Editing a nanobody against a Hyphomicrobiales toxin

The target is a toxin, or possibly one domain of it, from bacteria of the order Hyphomicrobiales.

Target sequence: MAPASGTYAIAPEALRDLETIWTYGAEIWSVDQADRYLDELVLAFDRVGRTPTLFRECLEFTPPVRIYPFSSHLIVYIGVGGEVTILRVLGGGQDWQAILRAID

Starting nanobody: EVQLQASGGGLVQAGGSLRLSCAASGSVKVFILAAWYRQSPGKERELVAKSHRGLTRYADSVKGRFTISNDAAKNTVDLQMNSLKPEDTAVYYCNAIFLLDDSPTGIWRGVWGQGTQVTVSS

Here is the predicted structure of the unmutated complex.
């Protein structure tokens, strides 16, 4: 059984991050471009869902998280016990270290 | 454990129709995104149809022939395929992001289904 292959959980905060990203992209560029970027993000989630250890743990956070730099964003996830949870999708220009330390 | 089970593939003559169905294990409260992809041997997986926020998008090669729908009450993401061509031969995969009725933390799930083979003979 390979139930975790291509499967992942999305925390409420990460879902809000995605909707914000989509809404911004739709306003600034187009609905079509925002939607295509969402496709890419979902495929990136699938990638770490298939291989949870693809990126190293950042031990400076509690609990440790893994960070996948993707385009202009950082996909923040954990992969405990083979189960991946997408915690946040943060802009690279945000103070993401402070954000992650405030949200344990 | 949440799964998507794809079904409805098979062998069909050109010009025929098939309906693919992808069922979620568990009662789905809402689908936020539903998609079908396909992959032919030696090629990369490509988007066929997608539904997000009530908007649908189709690959140019299937516009007017394929229709995607999702039904949270039936826990399915369906793809109606009409006027099938040999070029549509591929393994079809479903993908969805959804919230289950019994999710105590409000955690969403992103899941890919197992592929179902569609073969269109000339």
């Amino acid at each position: 059984m390979a139930p975790a292959s291509g499967t992942y959980a999305i925390a409420p905060e990460a879902l809000r991050d995605l909707e914000t990203i989509w809404t911004y992209g739709a306003e600034i560029w187009s609905v079509d471009q925002a939607d295509r970027y969402l496709d890419e993000l979902v495929l990136a989630f699938d990638r770490v869902g298939r291989t949870p250890t693809l990126f190293r743990e950042c031990l400076e956070f509690t609990p440790p998280v893994r960070i996948y730099p993707f385009s202009s964003h950082l996909i923040v996830y954990i992969g405990v016990g083979g189960e991946v949870t997408i915690l946040r999708v943060l802009g690279g220009g945000q103070d993401w270290q402070a954000i992650l330390r405030a949200i344990d | 454990e949440v799964q998507l089970q794809a079904s409805g593939g098979g062998l069909v003559q050109a010009g025929g129709s098939l309906r693919l169905s992808c069922a979620a294990s568990g009662s789905v409260k809402v689908f936020i995104l539903a998609a079908w992809y396909r992959q032919s041997p030696g090629k990369e997986r490509e988007l066929v149809a997608k539904s997000h926020r009530g908007l649908t998008r189709y690959a140019d090669s299937v516009k007017g022939r394929f229709t995607i729908s999702n039904d949270a009450a039936k826990n399915t993401v369906d793809l109606q395929m009409n006027s099938l061509k040999p070029e549509d031969t591929a393994v079809y995969y479903c993908n969805a992001i959804f919230l289950l009725d019994d999710s105590p933390t409000g955690i969403w799930r992103g899941v890919w289904g197992q592929g179902t083979q569609v073969t269109v003979s000339s």

The site on the toxin spans a strand from Gly6 to Ile10 and helical stretches from Pro12 to Trp22 and from Asp32 to Asp46, where hydrophobic and acidic side chains lie close together. Nanobody residues are numbered sequentially along the chain. All structures and outcomes here are computed, and none has been checked by experiment. Each round edits the reference, meaning the best design so far, and is compared with it.

What happens with tyrosine in place of His52, a CDR2 residue that rests against the toxin's Trp22 and Leu38? The variant comes out ahead in the prediction and becomes the reference. Tyrosine touches the same residues, and its larger ring may cover them better, though neighboring contacts also shift.

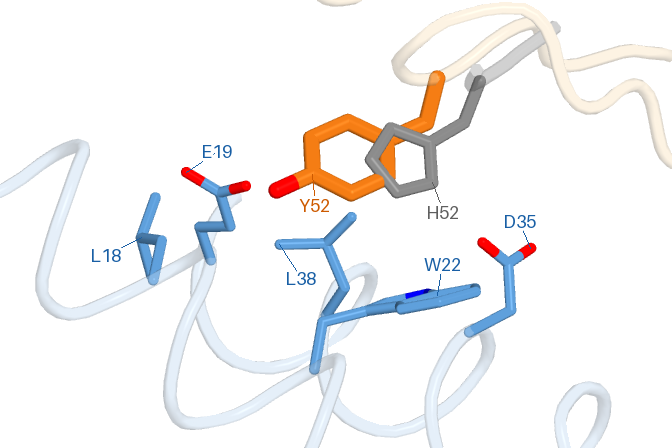
Tyrosine in place of His52 near the toxin's Trp22 and Leu38, with the old side chain gray, the new one orange and target residues blue. Each close-up shows one of several predicted models, with close polar atoms joined by dashes; the discussion ignores those that don't recur across predictions.

How does the nanobody fare with isoleucine in place of Tyr52, which lies on the toxin's Trp22 and Leu38, and tryptophan in place of Ile97, a CDR3 residue touching the toxin's Ile10? The calculation strongly disfavors the pair, and no reliable complex emerges. Tryptophan may be too bulky there, but the edits cannot be separated.

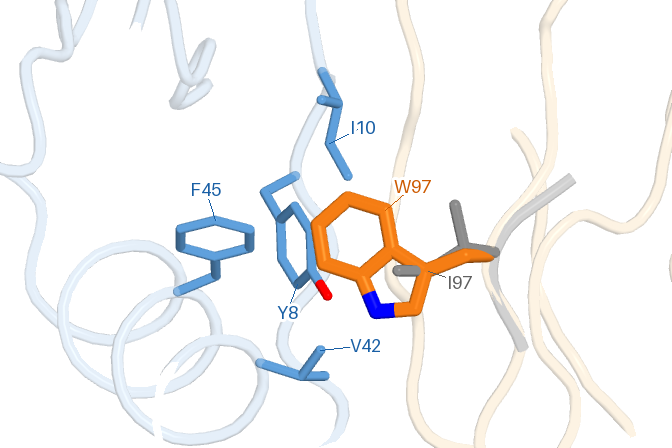
Tryptophan in place of Ile97, laid onto the reference's pose, near the toxin's Tyr8, Ile10, Val42 and Phe45.

What about lysine in place of both Tyr52, on that same hydrophobic patch, and its neighbor Arg53, which forms a salt bridge with the toxin's Glu19? The predicted effect is strongly negative, and the nanobody's placement becomes uncertain. A charge at position 52 plausibly suits Trp22 and Leu38 poorly, though either edit could contribute.

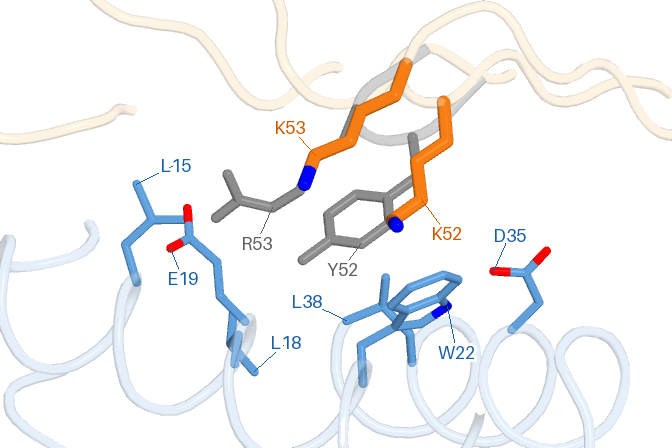
Lysines in place of Tyr52 and Arg53, near the toxin's Glu19, Trp22 and Leu38.

In CDR2, Lys50 and Arg57 both form salt bridges with the toxin's Asp35 and Asp39. What follows from phenylalanine in place of Lys50 and histidine in place of Arg57? This variant falls far behind in the prediction, without a dependable pose. Both new side chains are largely uncharged, which probably leaves the aspartates without partners.

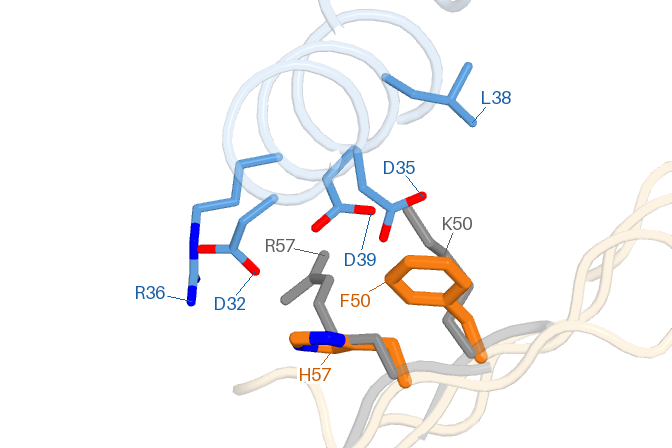
Phenylalanine and histidine in place of Lys50 and Arg57, laid onto the reference's pose, near the toxin's Asp35 and Asp39.

What does glutamate do in place of Arg109, a CDR3 residue that forms a salt bridge with the toxin's Glu83? The modelled interaction gets much weaker, and no trustworthy arrangement is found. Repulsion from Glu83, on an already acidic surface, is a likely cause.

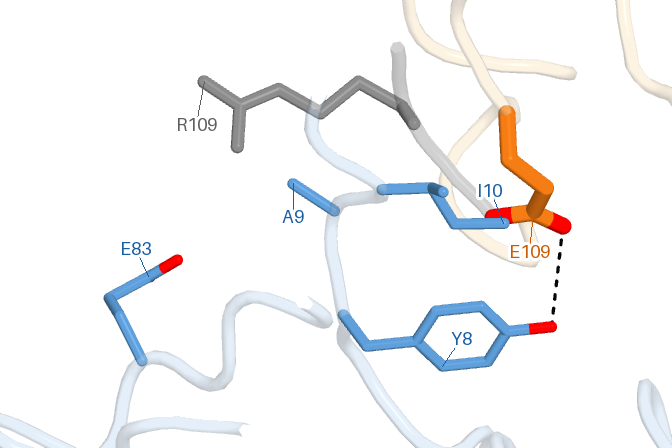
Glutamate in place of Arg109, near the toxin's Tyr8, Ala9, Ile10 and Glu83.

Lys50 pairs with the toxin's Asp35 and Asp39, while Gly110 in CDR3 makes a backbone hydrogen bond with the toxin's Tyr8. How do leucine in place of Lys50 and asparagine in place of Gly110 turn out? They are heavily disfavored by the calculation, which yields no convincing complex. Leucine cannot form salt bridges, and a side chain at position 110 might crowd the strand pairing, so either could be responsible.

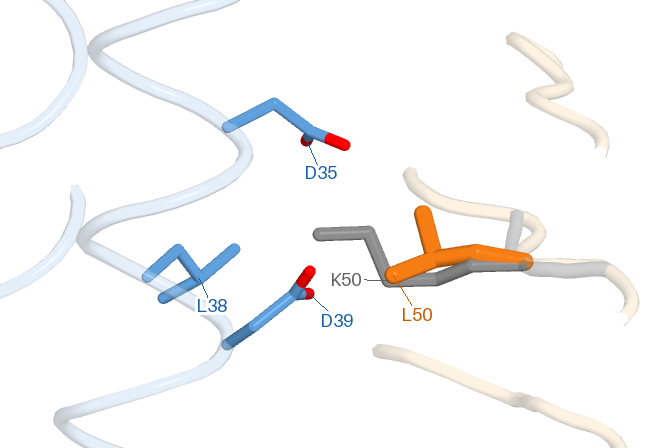
Leucine in place of Lys50, laid onto the reference's pose, near the toxin's Asp35, Leu38 and Asp39.

What comes of tryptophan in place of Ile32, which touches the toxin's Leu15 from CDR1, together with threonine in place of Pro104, a CDR3 residue with no lasting target contact? The predicted effect is positive, and both edits enter the reference. Trp32 spreads over the toxin's Leu15, Leu18 and Glu19 and forms a hydrogen bond with Glu19, while the nanobody's Arg53 moves from Glu19 to the toxin's Trp22 and Thr23. Thr104 still has no steady contact, so the broad ring is the likelier source of the gain, although it is not tested alone.

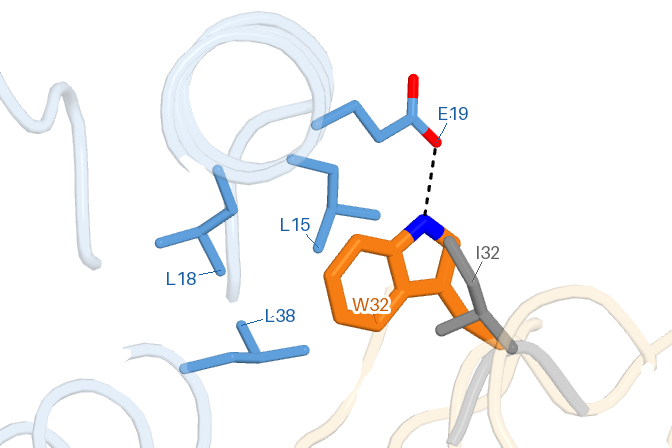
Tryptophan in place of Ile32, near the toxin's Leu15, Leu18, Glu19 and Leu38.

Tyr52 lies against the toxin's Trp22 and Leu38, and Leu55, also in CDR2, touches Trp22. What is the effect of isoleucine in place of Tyr52 and glutamate in place of Leu55? The variant comes out behind in the prediction. Ile52 keeps only Leu38, and Glu55 finds no steady partner. Losing both contacts with Trp22 may matter, as may the added negative charge.

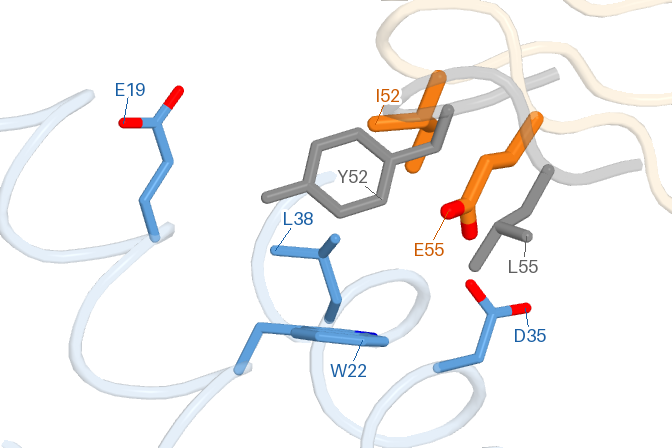
Isoleucine and glutamate in place of Tyr52 and Leu55, near the toxin's Glu19, Trp22 and Leu38.

How does the design respond to phenylalanine in place of Trp32, which covers the toxin's Leu15, Leu18 and Glu19, and arginine in place of Lys50, the partner of its Asp35 and Asp39? The prediction is essentially unchanged, so the reference stays. Phe32 covers the same residues without the hydrogen bond to Glu19, and Arg50 keeps the salt bridges. This suggests that an aromatic ring and a positive charge matter more than the exact residues.

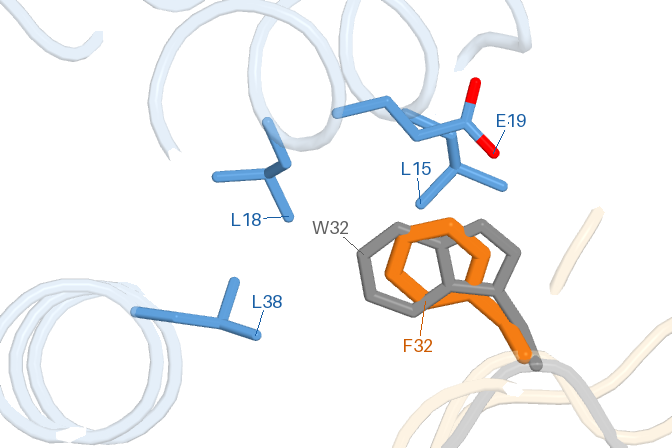
Phenylalanine in place of Trp32, near the toxin's Leu15, Leu18, Glu19 and Leu38.

What about tyrosine in place of Leu33, a CDR1 residue that only grazes the toxin's Leu38 and Val42? The predicted effect is about neutral, and the edit is not kept. Tyr33 settles against both and forms a hydrogen bond with the toxin's Asp39. Meanwhile the nanobody's Lys50 loses a hydrogen bond to the backbone of Asp35, and its Arg53 leaves Trp22 and Thr23, so gains and losses may cancel.

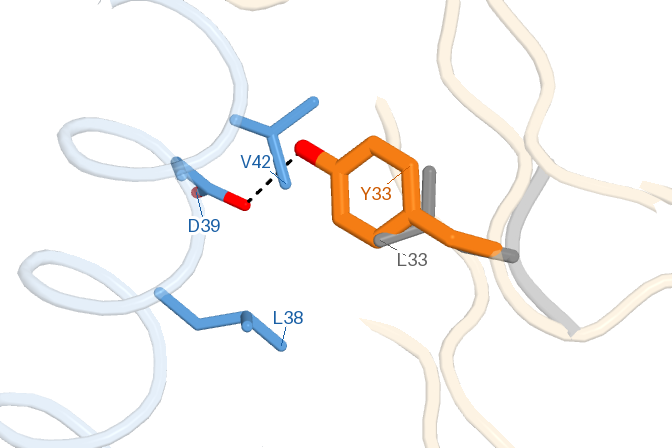
Tyrosine in place of Leu33, near the toxin's Leu38, Asp39 and Val42.

Ile97 now sits against the toxin's Ile10 and Val42, and Arg109 brushes its Tyr8, Ala9 and Glu83. What happens with valine in place of Ile97 and lysine in place of Arg109? The modelled interaction gets weaker. Val97 reaches Ile10 but not Val42, and Lys109 remains marginal. The shorter hydrophobic side chain probably fills the space less well, though lysine may share the cost.

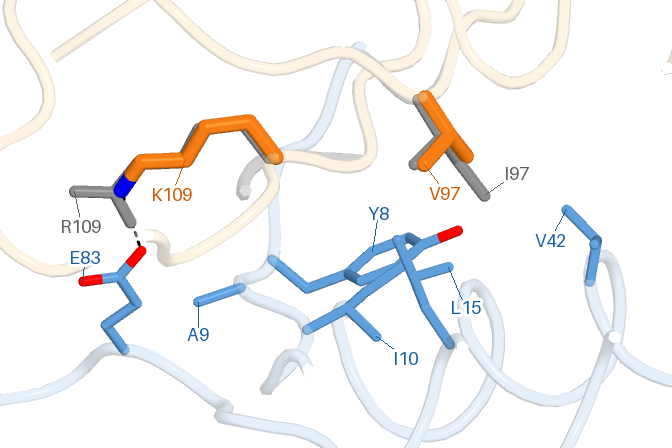
Valine and lysine in place of Ile97 and Arg109, near the toxin's Tyr8, Ile10, Val42 and Glu83.

What results from glutamine in place of Lys50 and lysine in place of Arg57, where both old residues pair with the toxin's Asp35 and Asp39? The calculation disfavors this by a wide margin. Gln50 hardly reaches the aspartates, and Lys57 touches Asp35 without a salt bridge. The nanobody's Tyr37 gains a hydrogen bond to Asp39, which apparently cannot make up for the lost charge pairing.

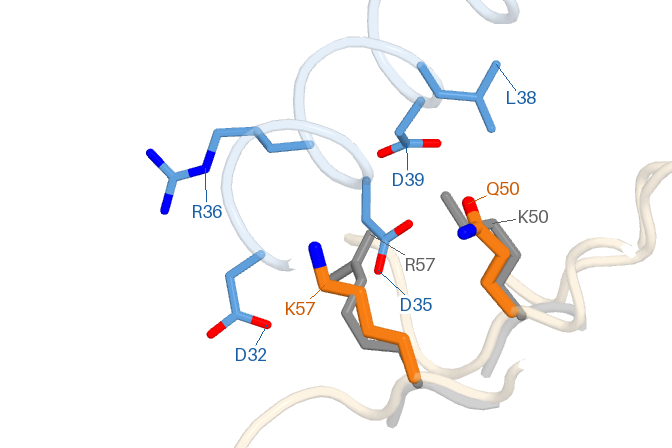
Glutamine and lysine in place of Lys50 and Arg57, near the toxin's Asp35, Arg36 and Asp39.

And glutamine in place of Arg57 alone, with Lys50 still beside the same aspartates? The predicted effect is negative. Gln57 touches the toxin's Asp35 but forms no salt bridges, and other contacts hold. This isolates position 57 and suggests that arginine's charge pairing contributes in its own right.

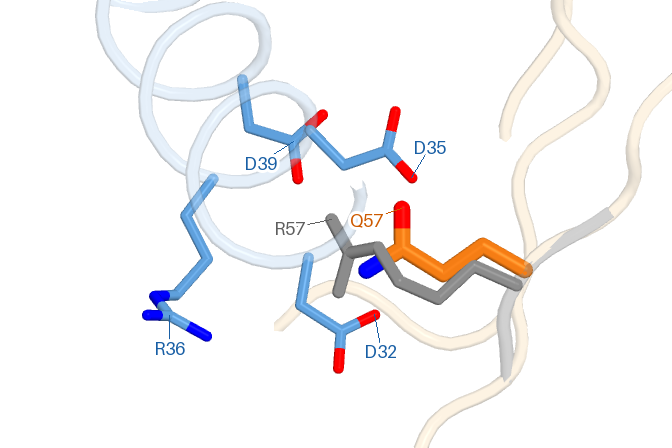
Glutamine in place of Arg57, near the toxin's Asp32, Asp35, Arg36 and Asp39.

How do isoleucine in place of Leu33, lightly touching the toxin's Leu38 and Val42, and threonine in place of Arg57, paired with its Asp35 and Asp39, work together? They come out far behind in the prediction. Ile33 rests on Leu38, Thr57 makes only a hydrogen bond to Asp35, and the nanobody's Trp108 loses its packing against the toxin's Ile10. The missing salt bridges probably account for part of the drop, but Ile33 may add to it.

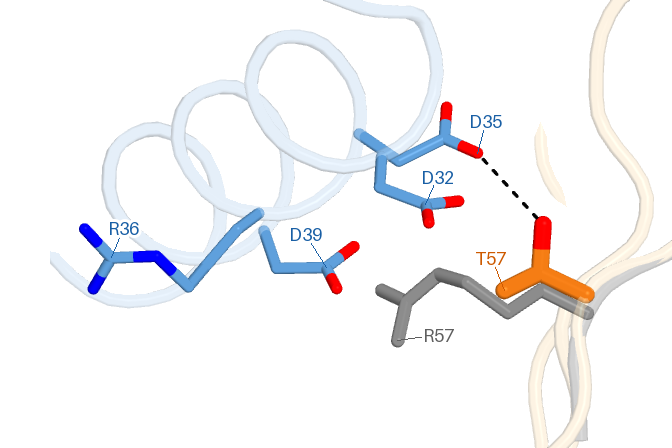
Threonine in place of Arg57, near the toxin's Asp35, Arg36 and Asp39.

What changes with valine in place of Leu55, which touches the toxin's Trp22, and alanine in place of Val111, a CDR3 residue just within reach of its Thr7? The modelled interaction stays much the same, and the reference is retained. Val55 loses Trp22, while Ala111 sits closer against Thr7. Either both contacts are minor or the changes offset each other.

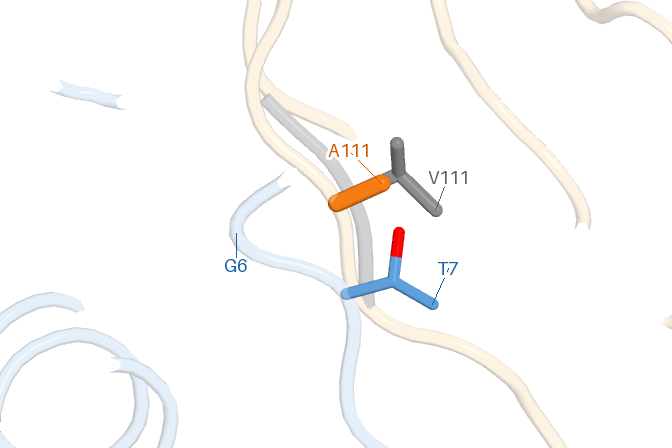
Alanine in place of Val111, near the toxin's Gly6 and Thr7.

Tyr52 lies on the toxin's Trp22 and Leu38, and Arg109 skims its Tyr8, Ala9 and Glu83. What follows from asparagine in place of Tyr52 and tyrosine in place of Arg109? The calculation favors the pair, which is carried into the reference. Asn52 only grazes Leu38, but Tyr109 packs against Ala9. The nanobody's Trp32 also reaches Leu38, its Arg53 returns to Glu19, and its Val2 gains a backbone hydrogen bond to the toxin's Thr7. A closer fit along the strand may explain the gain, though neither edit can be credited alone. A ring at position 52 is evidently dispensable in this setting.

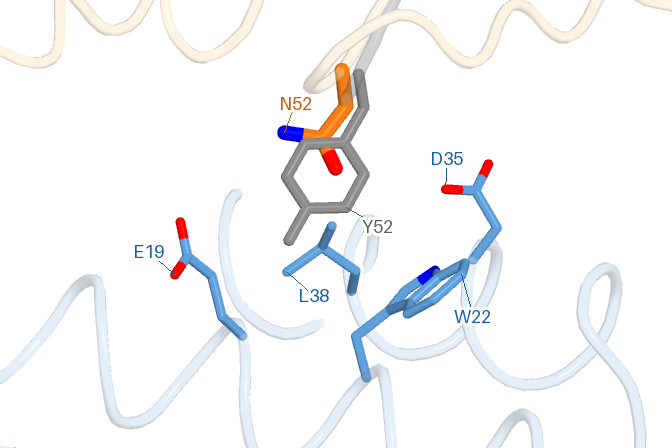
Asparagine in place of Tyr52, near the toxin's Glu19, Trp22, Asp35 and Leu38.

What is the effect of valine in place of Trp32, now spanning the toxin's Leu15, Leu18, Glu19 and Leu38, with methionine in place of Leu55, which touches its Trp22? The modelled interaction gets far weaker. Met55 keeps Trp22, but Val32 scarcely reaches Leu15, and the nanobody's Val2 and Trp112 lose hydrogen bonds to the toxin's strand. The vacated hydrophobic patch is the likeliest cause.

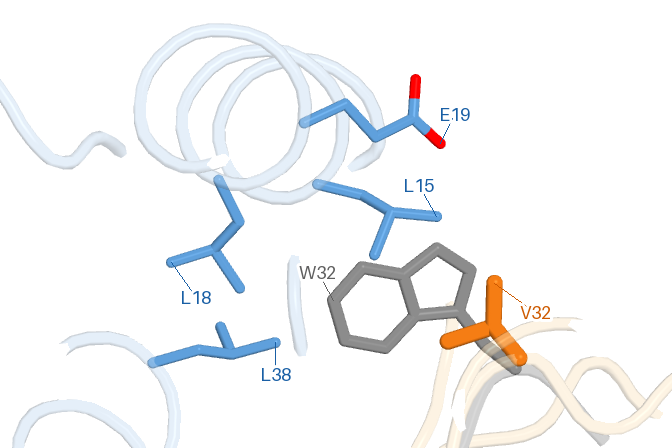
Valine in place of Trp32, near the toxin's Leu15, Leu18, Glu19 and Leu38.

The best design overall carries tryptophan in place of Ile32, asparagine in place of His52, threonine in place of Pro104 and tyrosine in place of Arg109. It comes out far ahead of the starting nanobody in the prediction, with a confidently modelled interface.

Final nanobody: EVQLQASGGGLVQAGGSLRLSCAASGSVKVFWLAAWYRQSPGKERELVAKSNRGLTRYADSVKGRFTISNDAAKNTVDLQMNSLKPEDTAVYYCNAIFLLDDSTTGIWYGVWGQGTQVTVSS

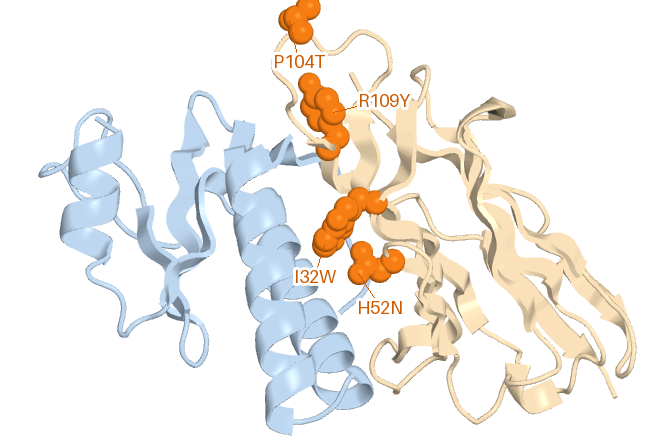
The whole final complex, with the target pale blue, the nanobody pale orange and side chains that differ from the start as orange spheres.

Against this toxin, the predictions favor a large aromatic residue at nanobody position 32, over the toxin's Leu15, Leu18 and Glu19. They also favor positive charges facing its Asp35 and Asp39, with lysine or arginine at position 50 and arginine at 57. Isoleucine at 97 fits between the toxin's Ile10 and Val42. The nanobody's Trp108, Gly110 and Trp112 pair with the toxin's strand through their backbones, and the tryptophans also cover its Leu15 and Leu43, though none of these three is edited alone. Tyrosine at 109 works alongside asparagine at 52, and positions 33, 55 and 111 show some tolerance.

The calculation most clearly disfavors glutamate at 109 and the loss of arginine at 57. Judging from combined edits, it also argues against an uncharged residue at 50, a small one at 32, a smaller or much bulkier one at 97, lysine at 52 and asparagine at 110.